The starting design was a 71-residue minibinder, two helices joined by a long loop, set against a bacterial DNA starvation/stationary phase protection protein.

Target sequence: MKANIGIGEKQRDSLGTILNALLADEFVIYVKTRRFHWNVVGPDFGELHKFFESQYEALDEIVDEVAERARALDAISAGSLQEFLKLTRLKEQAGKNHDAGGMLAALLADHETVIRSLRKDLETAAKLGDAGTNDFLTGLMEQHEKMAWMLRSYLR

Starting design: GRRRRARREILAEFLADVRLAREFFADLANSPRGRRPGGRNHPDSPFFRSAAADFLRVLRNRLLRRLAAVS

Predicted structure:
């Protein structure tokens, strides 16, 4: 049964494309933050190990919310690593050894990329007539702005 | 004077930063994972309290550096 929620099928498909690209980016940041949690070393290990965990726990909730927003619009959620790697705008730096500062800087750059995408995409959602997705993306943008500020605070 | 105004601005920014940090950890605690009894993000968990305290210490250290720079 197709959704009858006051937004046309083409508009819902466009919103689904936005949400799936966002989901892919969120999943990449999530995995990278887990990787840094596992691999951080140095004099700030104890603080950063816990900090990265708090960050990926927040991202885990965001991933679920993004996927479920797509489903609420009757759009199929991407759900495989292959799909995420194809859709993401982020780079993983697979296999690179980062020091703690490099880890923080890499995550900050990713959050900032997602913030810029969200700023554009929330306007697109408004133009498509979906105030609900506009509000949803605005809230995520603000959450990522807060997380980016926290990362910058460790970088000084 | 200019020095006193700079110190008031630094303190106001610090208090705003503390509020933002507390909001982040409160949102994490109120998520489905954070509300699970015994979960790491549960507000009563030693891990959650330690992680929040660590970040507030980062903000305090930044405040002290900024105040010293205008003295």

The binder lay across two target helices. One offered a largely charged face from E47 to E61, and the other a greasier patch around M147, W149, M150 and Y154. The binder's helices met that patch with F24, F25 and F55, while its loop reached acidic residues with R33 and R40.

All structures and outcomes here were computed, not measured. Each variant changed the binder and was compared with the reference, the best design up to that point.

The first variant combined F24Y and V58F. F24 sat among the target's S54, A58, K146, M147 and M150, and V58 against its S153 and Y154. For binding, the pair was predicted to be detrimental. No reliable placement emerged, so contacts could not explain the loss.

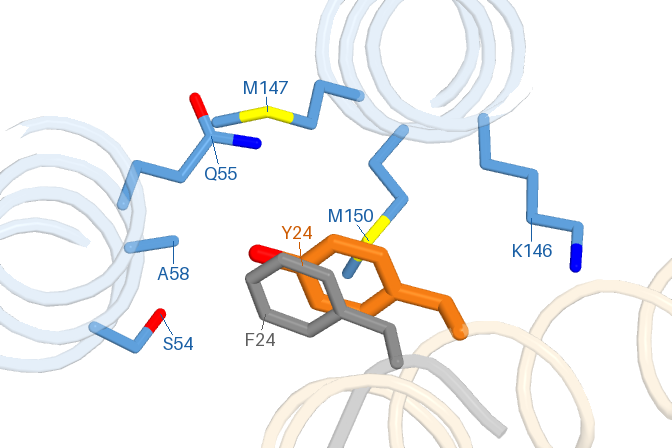
F24Y among the target's S54, A58, K146, M147 and M150, with the old side chain gray, the new one orange and target residues blue. Each close-up shows one of several predicted models, with close polar atoms joined by dashes; the text counts only contacts that most of the models share.

Next came A21I, where alanine touched the target's W149, and L28N, where leucine met its S54, E57 and A58. Relative to the reference, they greatly weakened the predicted association. The pose was uncertain, though crowding the tryptophan or losing leucine's nonpolar surface could have been responsible.

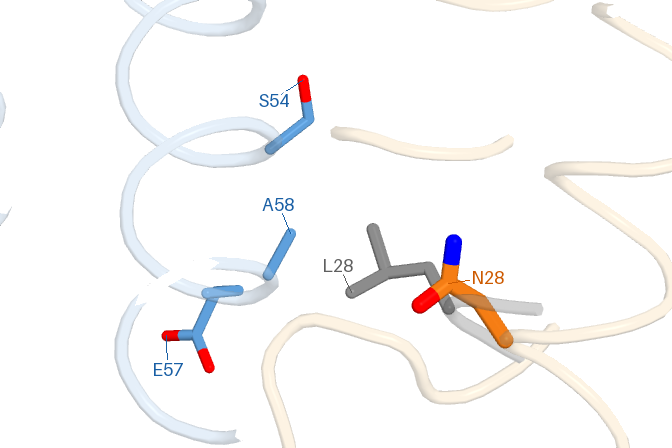
L28N, laid onto the earlier design's pose, with the target's S54, E57 and A58.

F24Y, beside the target's methionines, was then paired with R33K, in the loop, where arginine formed salt bridges to the target's D60 and E61. Predicted affinity fell, and the binder could not be placed with confidence. Both variants containing F24Y had now lost ground, but neither tested it alone.

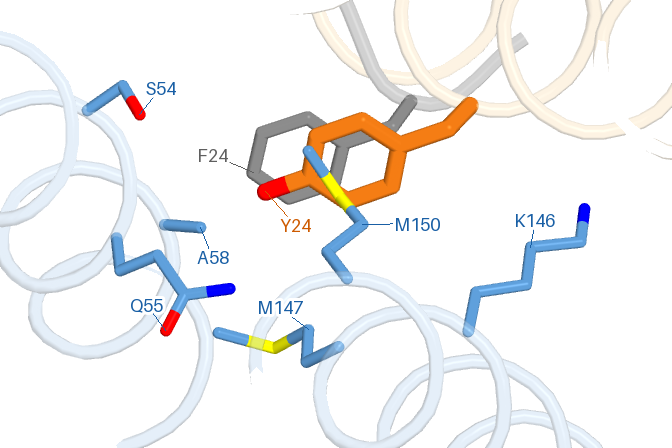
F24Y with the target's S54, A58, K146, M147 and M150.

R33K was tried again with N41F, replacing a loop asparagine that rested against the target's E57. The computed call was a gain, and this became the reference. K33 made salt bridges to the target's E57 and D60, while F41 spread over its E53, S54 and E57. The ring may have steadied the loop by covering the nonpolar stems of those side chains.

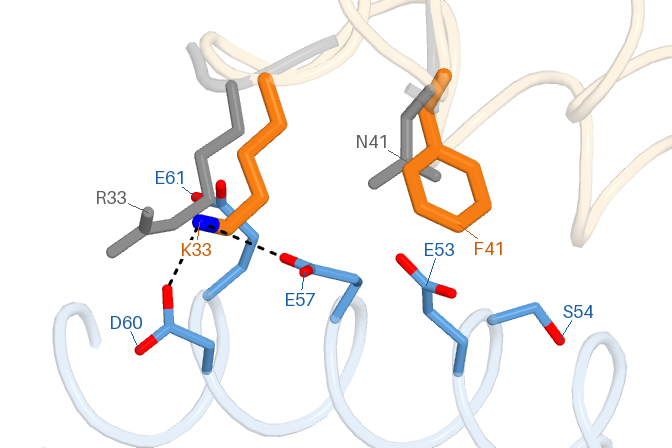
R33K and N41F with the target's E53, S54, E57, D60 and E61.

L20F and F24I altered the first helix, where L20 touched the target's W149 and F24 sat between the two target helices. Predicted binding was badly impaired, with no dependable pose. A shorter, branched isoleucine may have filled the ring's space poorly, though L20F could equally have been at fault.

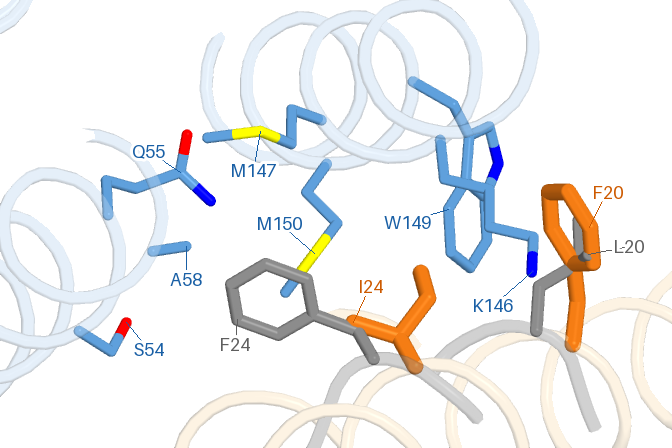
F24I and L20F with the target's A58, K146, M147, W149 and M150.

F24Y and V58F returned, now alongside K33 and F41. F24 still spanned both target helices, and V58 lay against the target's S153 and Y154. The prediction was much stronger binding, and both changes joined the reference.

Y24 concentrated on the target's K146, M147 and M150, and F58 kept valine's partners, plausibly covering them more fully. The binder's D27 also gained a salt bridge to K146. The same pair had hurt the starting design, so its value depended on the altered loop, which perhaps held the binder in a position that suited the larger side chains.

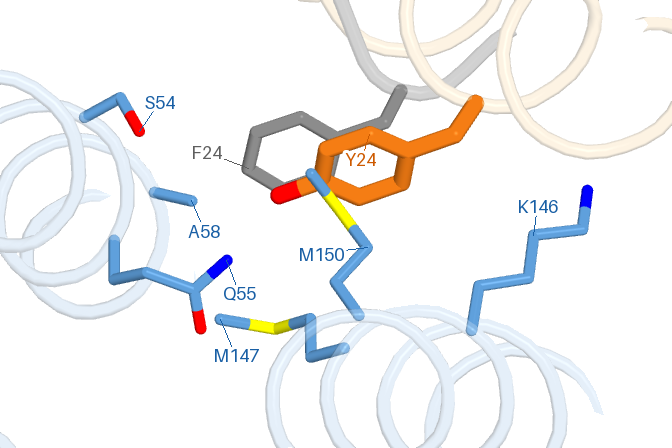
F24Y with the target's S54, A58, K146, M147 and M150.

A51S and D54N followed in the second helix. Both old residues touched the target's K50, D54 through a salt bridge, and D54 also met its E47. For predicted binding, the pair was about neutral, and the reference stayed. S51 only grazed the target, while N54 hydrogen-bonded to E47's backbone. That bond, and one less negative charge near E47, may have offset the lost bridge.

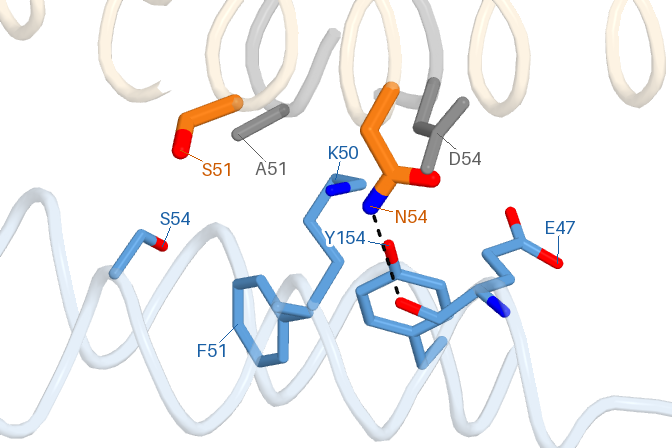
D54N and A51S with the target's E47, K50, F51, S54 and Y154.

F25W enlarged a ring touching the target's M150, and L28M replaced a leucine that now just brushed its A58. Together they sharply weakened the modelled association. W25 reached the target's S54 as well as M150, and M28 settled against A58, but the binder's K33 lost its hydrogen bond to E57's backbone. The contacts hardly explained so large a drop.

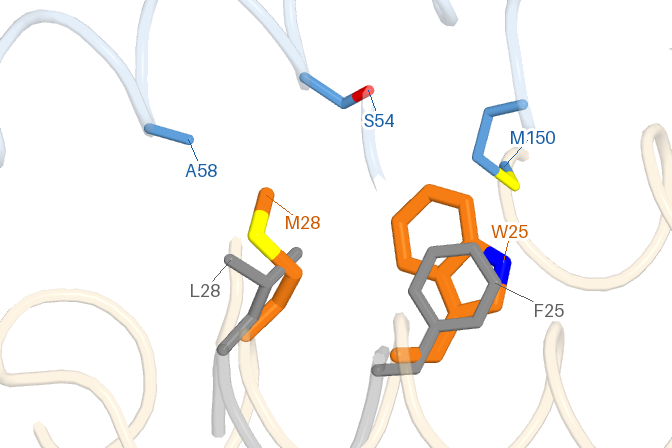
F25W and L28M with the target's S54, A58 and M150.

The binder was next modified through R40K and F55Y. R40 formed salt bridges with the target's E53 and E57, and F55 nestled among its W149, M150, S153 and Y154. Predicted affinity fell steeply.

K40 kept only the E53 bridge. Y55 gained the target's F51 and a hydrogen bond to M150's backbone but left W149 and S153, while the binder's Y24 lost K146 and M147. Accommodating the hydroxyl may have shifted the binder, although R40K could share the blame.

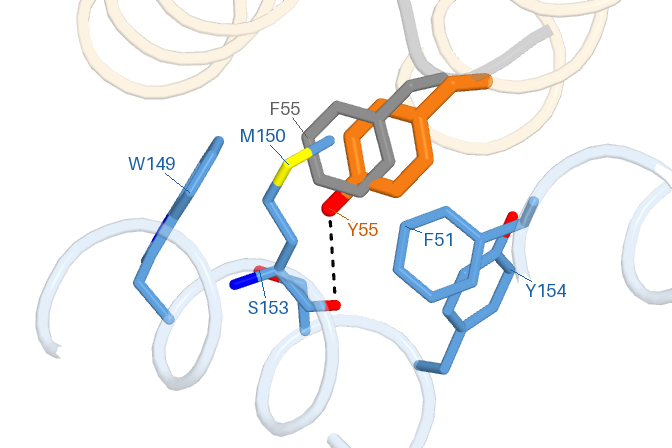
F55Y with the target's F51, W149, M150, S153 and Y154.

A21D, beside the target's W149, came with D54N, at the salt bridge to its K50. The computed call was essentially no change, and neither was kept. D21 made only glancing contact with W149, and N54 again bonded to E47's backbone. That salt bridge appeared replaceable.

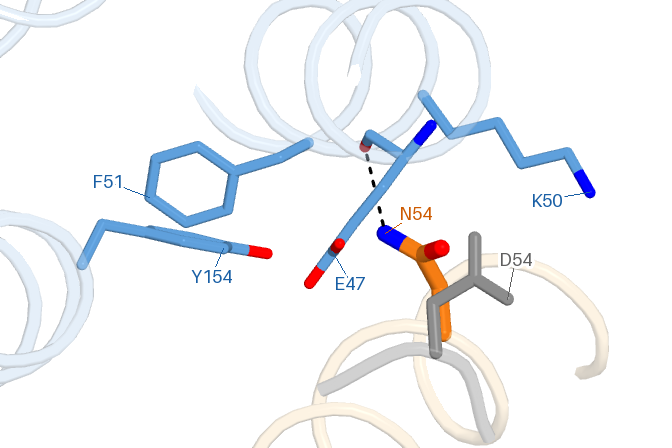
D54N with the target's E47, K50, F51 and Y154.

A21Y put a ring where alanine met the target's W149, and F58P replaced the ring against its S153 and Y154. Modelled binding was severely impaired, and the pose was unresolved. Proline tends to disrupt helices, making it a natural suspect, though tyrosine might also have crowded W149.

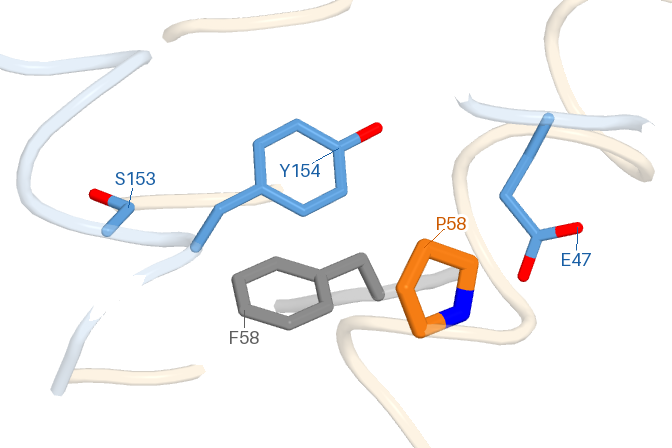
F58P with the target's E47, S153 and Y154.

Y24N and F55I replaced the rings flanking the target's M150, which also touched its M147 and Y154, respectively. The pair was expected to weaken binding greatly. No trustworthy pose emerged, but smaller side chains probably left the hydrophobic patch poorly covered.

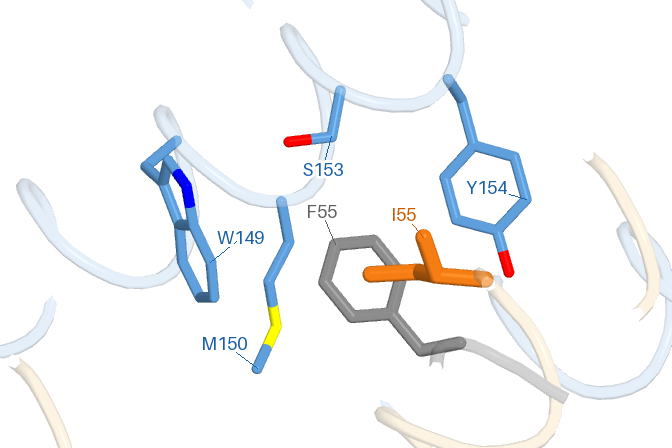
F55I with the target's W149, M150, S153 and Y154.

D17L and A51N changed residues resting against the target's W149 and K50, respectively. For binding, they were predicted to be highly detrimental. With the placement uncertain, the cause stayed open. Serine had been tolerated at binder position 51 alongside D54N, so asparagine may have been too bulky.

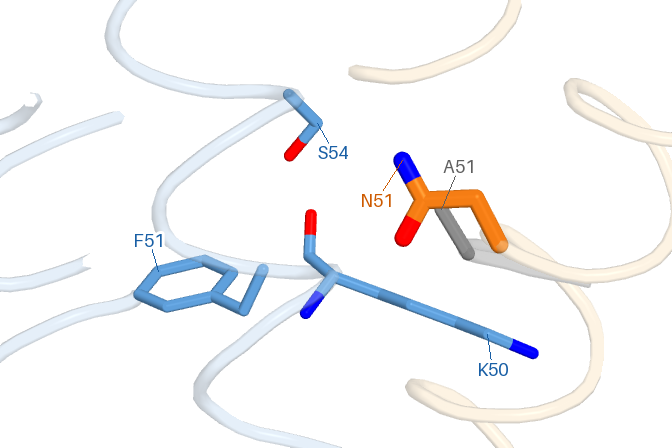
A51N with the target's K50, F51 and S54.

K33Y and F41H revisited the loop, where K33 engaged the target's E57, D60 and E61, and F41 covered its E57 and A58. The predicted association was far weaker than the reference's, without a credible pose. Tyrosine cannot make lysine's salt bridges and histidine is more polar than phenylalanine, so either could have loosened the loop.

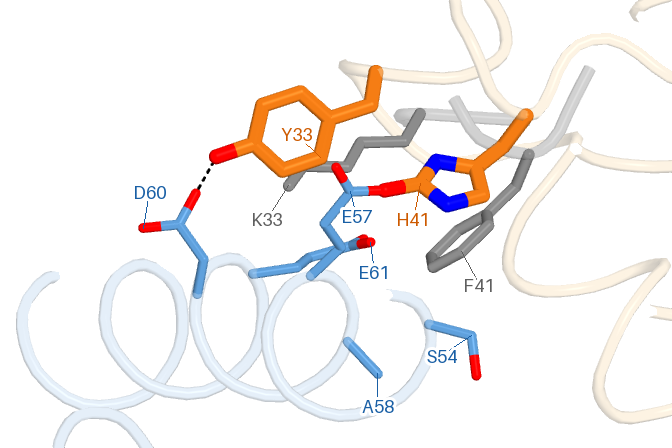
K33Y and F41H with the target's E57, A58, D60 and E61.

Y24W enlarged the ring against the target's K146, M147 and M150, while K33R restored arginine beside its E57 and D60. Predicted affinity dropped sharply, and no firm placement was found. Since K33R kept the charge, tryptophan's bulk seemed the likelier problem, though the two were not separated.

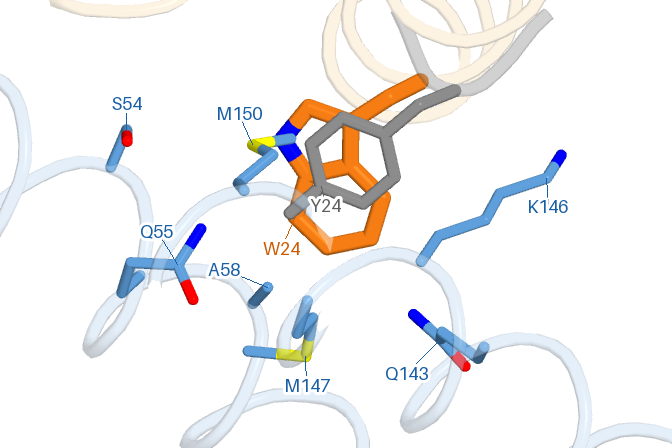
Y24W with the target's Q55, A58, Q143, K146, M147 and M150.

Y24S and F58I removed the rings touching the target's methionines and its Y154, respectively. The computed call was a heavy loss, with the pose in doubt. Serine would cover little of the methionine surface, and isoleucine lacks a flat face to lay against tyrosine.

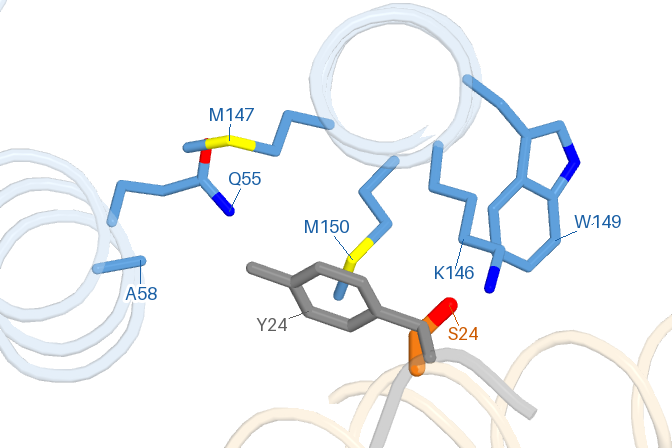
Y24S with the target's K146, M147, W149 and M150.

R40P replaced the arginine bridging to the target's E53 and E57, and F55Q the ring among its W149, M150 and Y154. Predicted binding was greatly impaired, and the binder's position was unclear. Losing both a complementary charge and a hydrophobic contact was the likely reason.

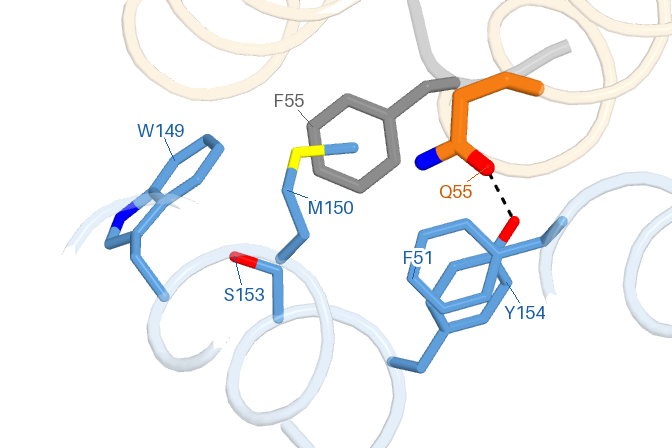
F55Q with the target's F51, W149, M150, S153 and Y154.

The best design overall carried F24Y, R33K, N41F and V58F. It was predicted to bind far better than the start, with a confidently modelled interface.

Final design: GRRRRARREILAEFLADVRLAREYFADLANSPKGRRPGGRFHPDSPFFRSAAADFLRFLRNRLLRRLAAVS

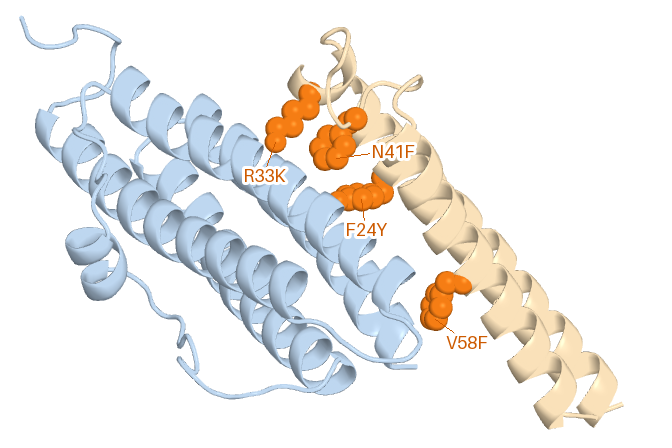
The whole final complex, with the target pale blue, the binder pale orange and side chains that differ from the start as orange spheres.

On this target, the predictions favor aromatic rings over the hydrophobic patch: binder Y24 against the target's K146, M147 and M150, F25 against M150, F55 among W149, M150 and Y154, and F58 against S153 and Y154. They also favor a loop that brings positive charge to the target's E53, E57 and D60, through K33 and R40, with F41 lying over E57 and A58. The Y24 and F58 pair helped only once that loop was in place.

Binder position 54 accepted aspartate or asparagine, and positions 21 and 51 appeared to suit small side chains. The predictions argue against tryptophan at 24 or 25, tyrosine at 55, non-aromatic residues at 24 or 55, proline at 58, and removing the loop's positive charges. Because every change came with a partner, these preferences are firmer for the combinations than for any single residue.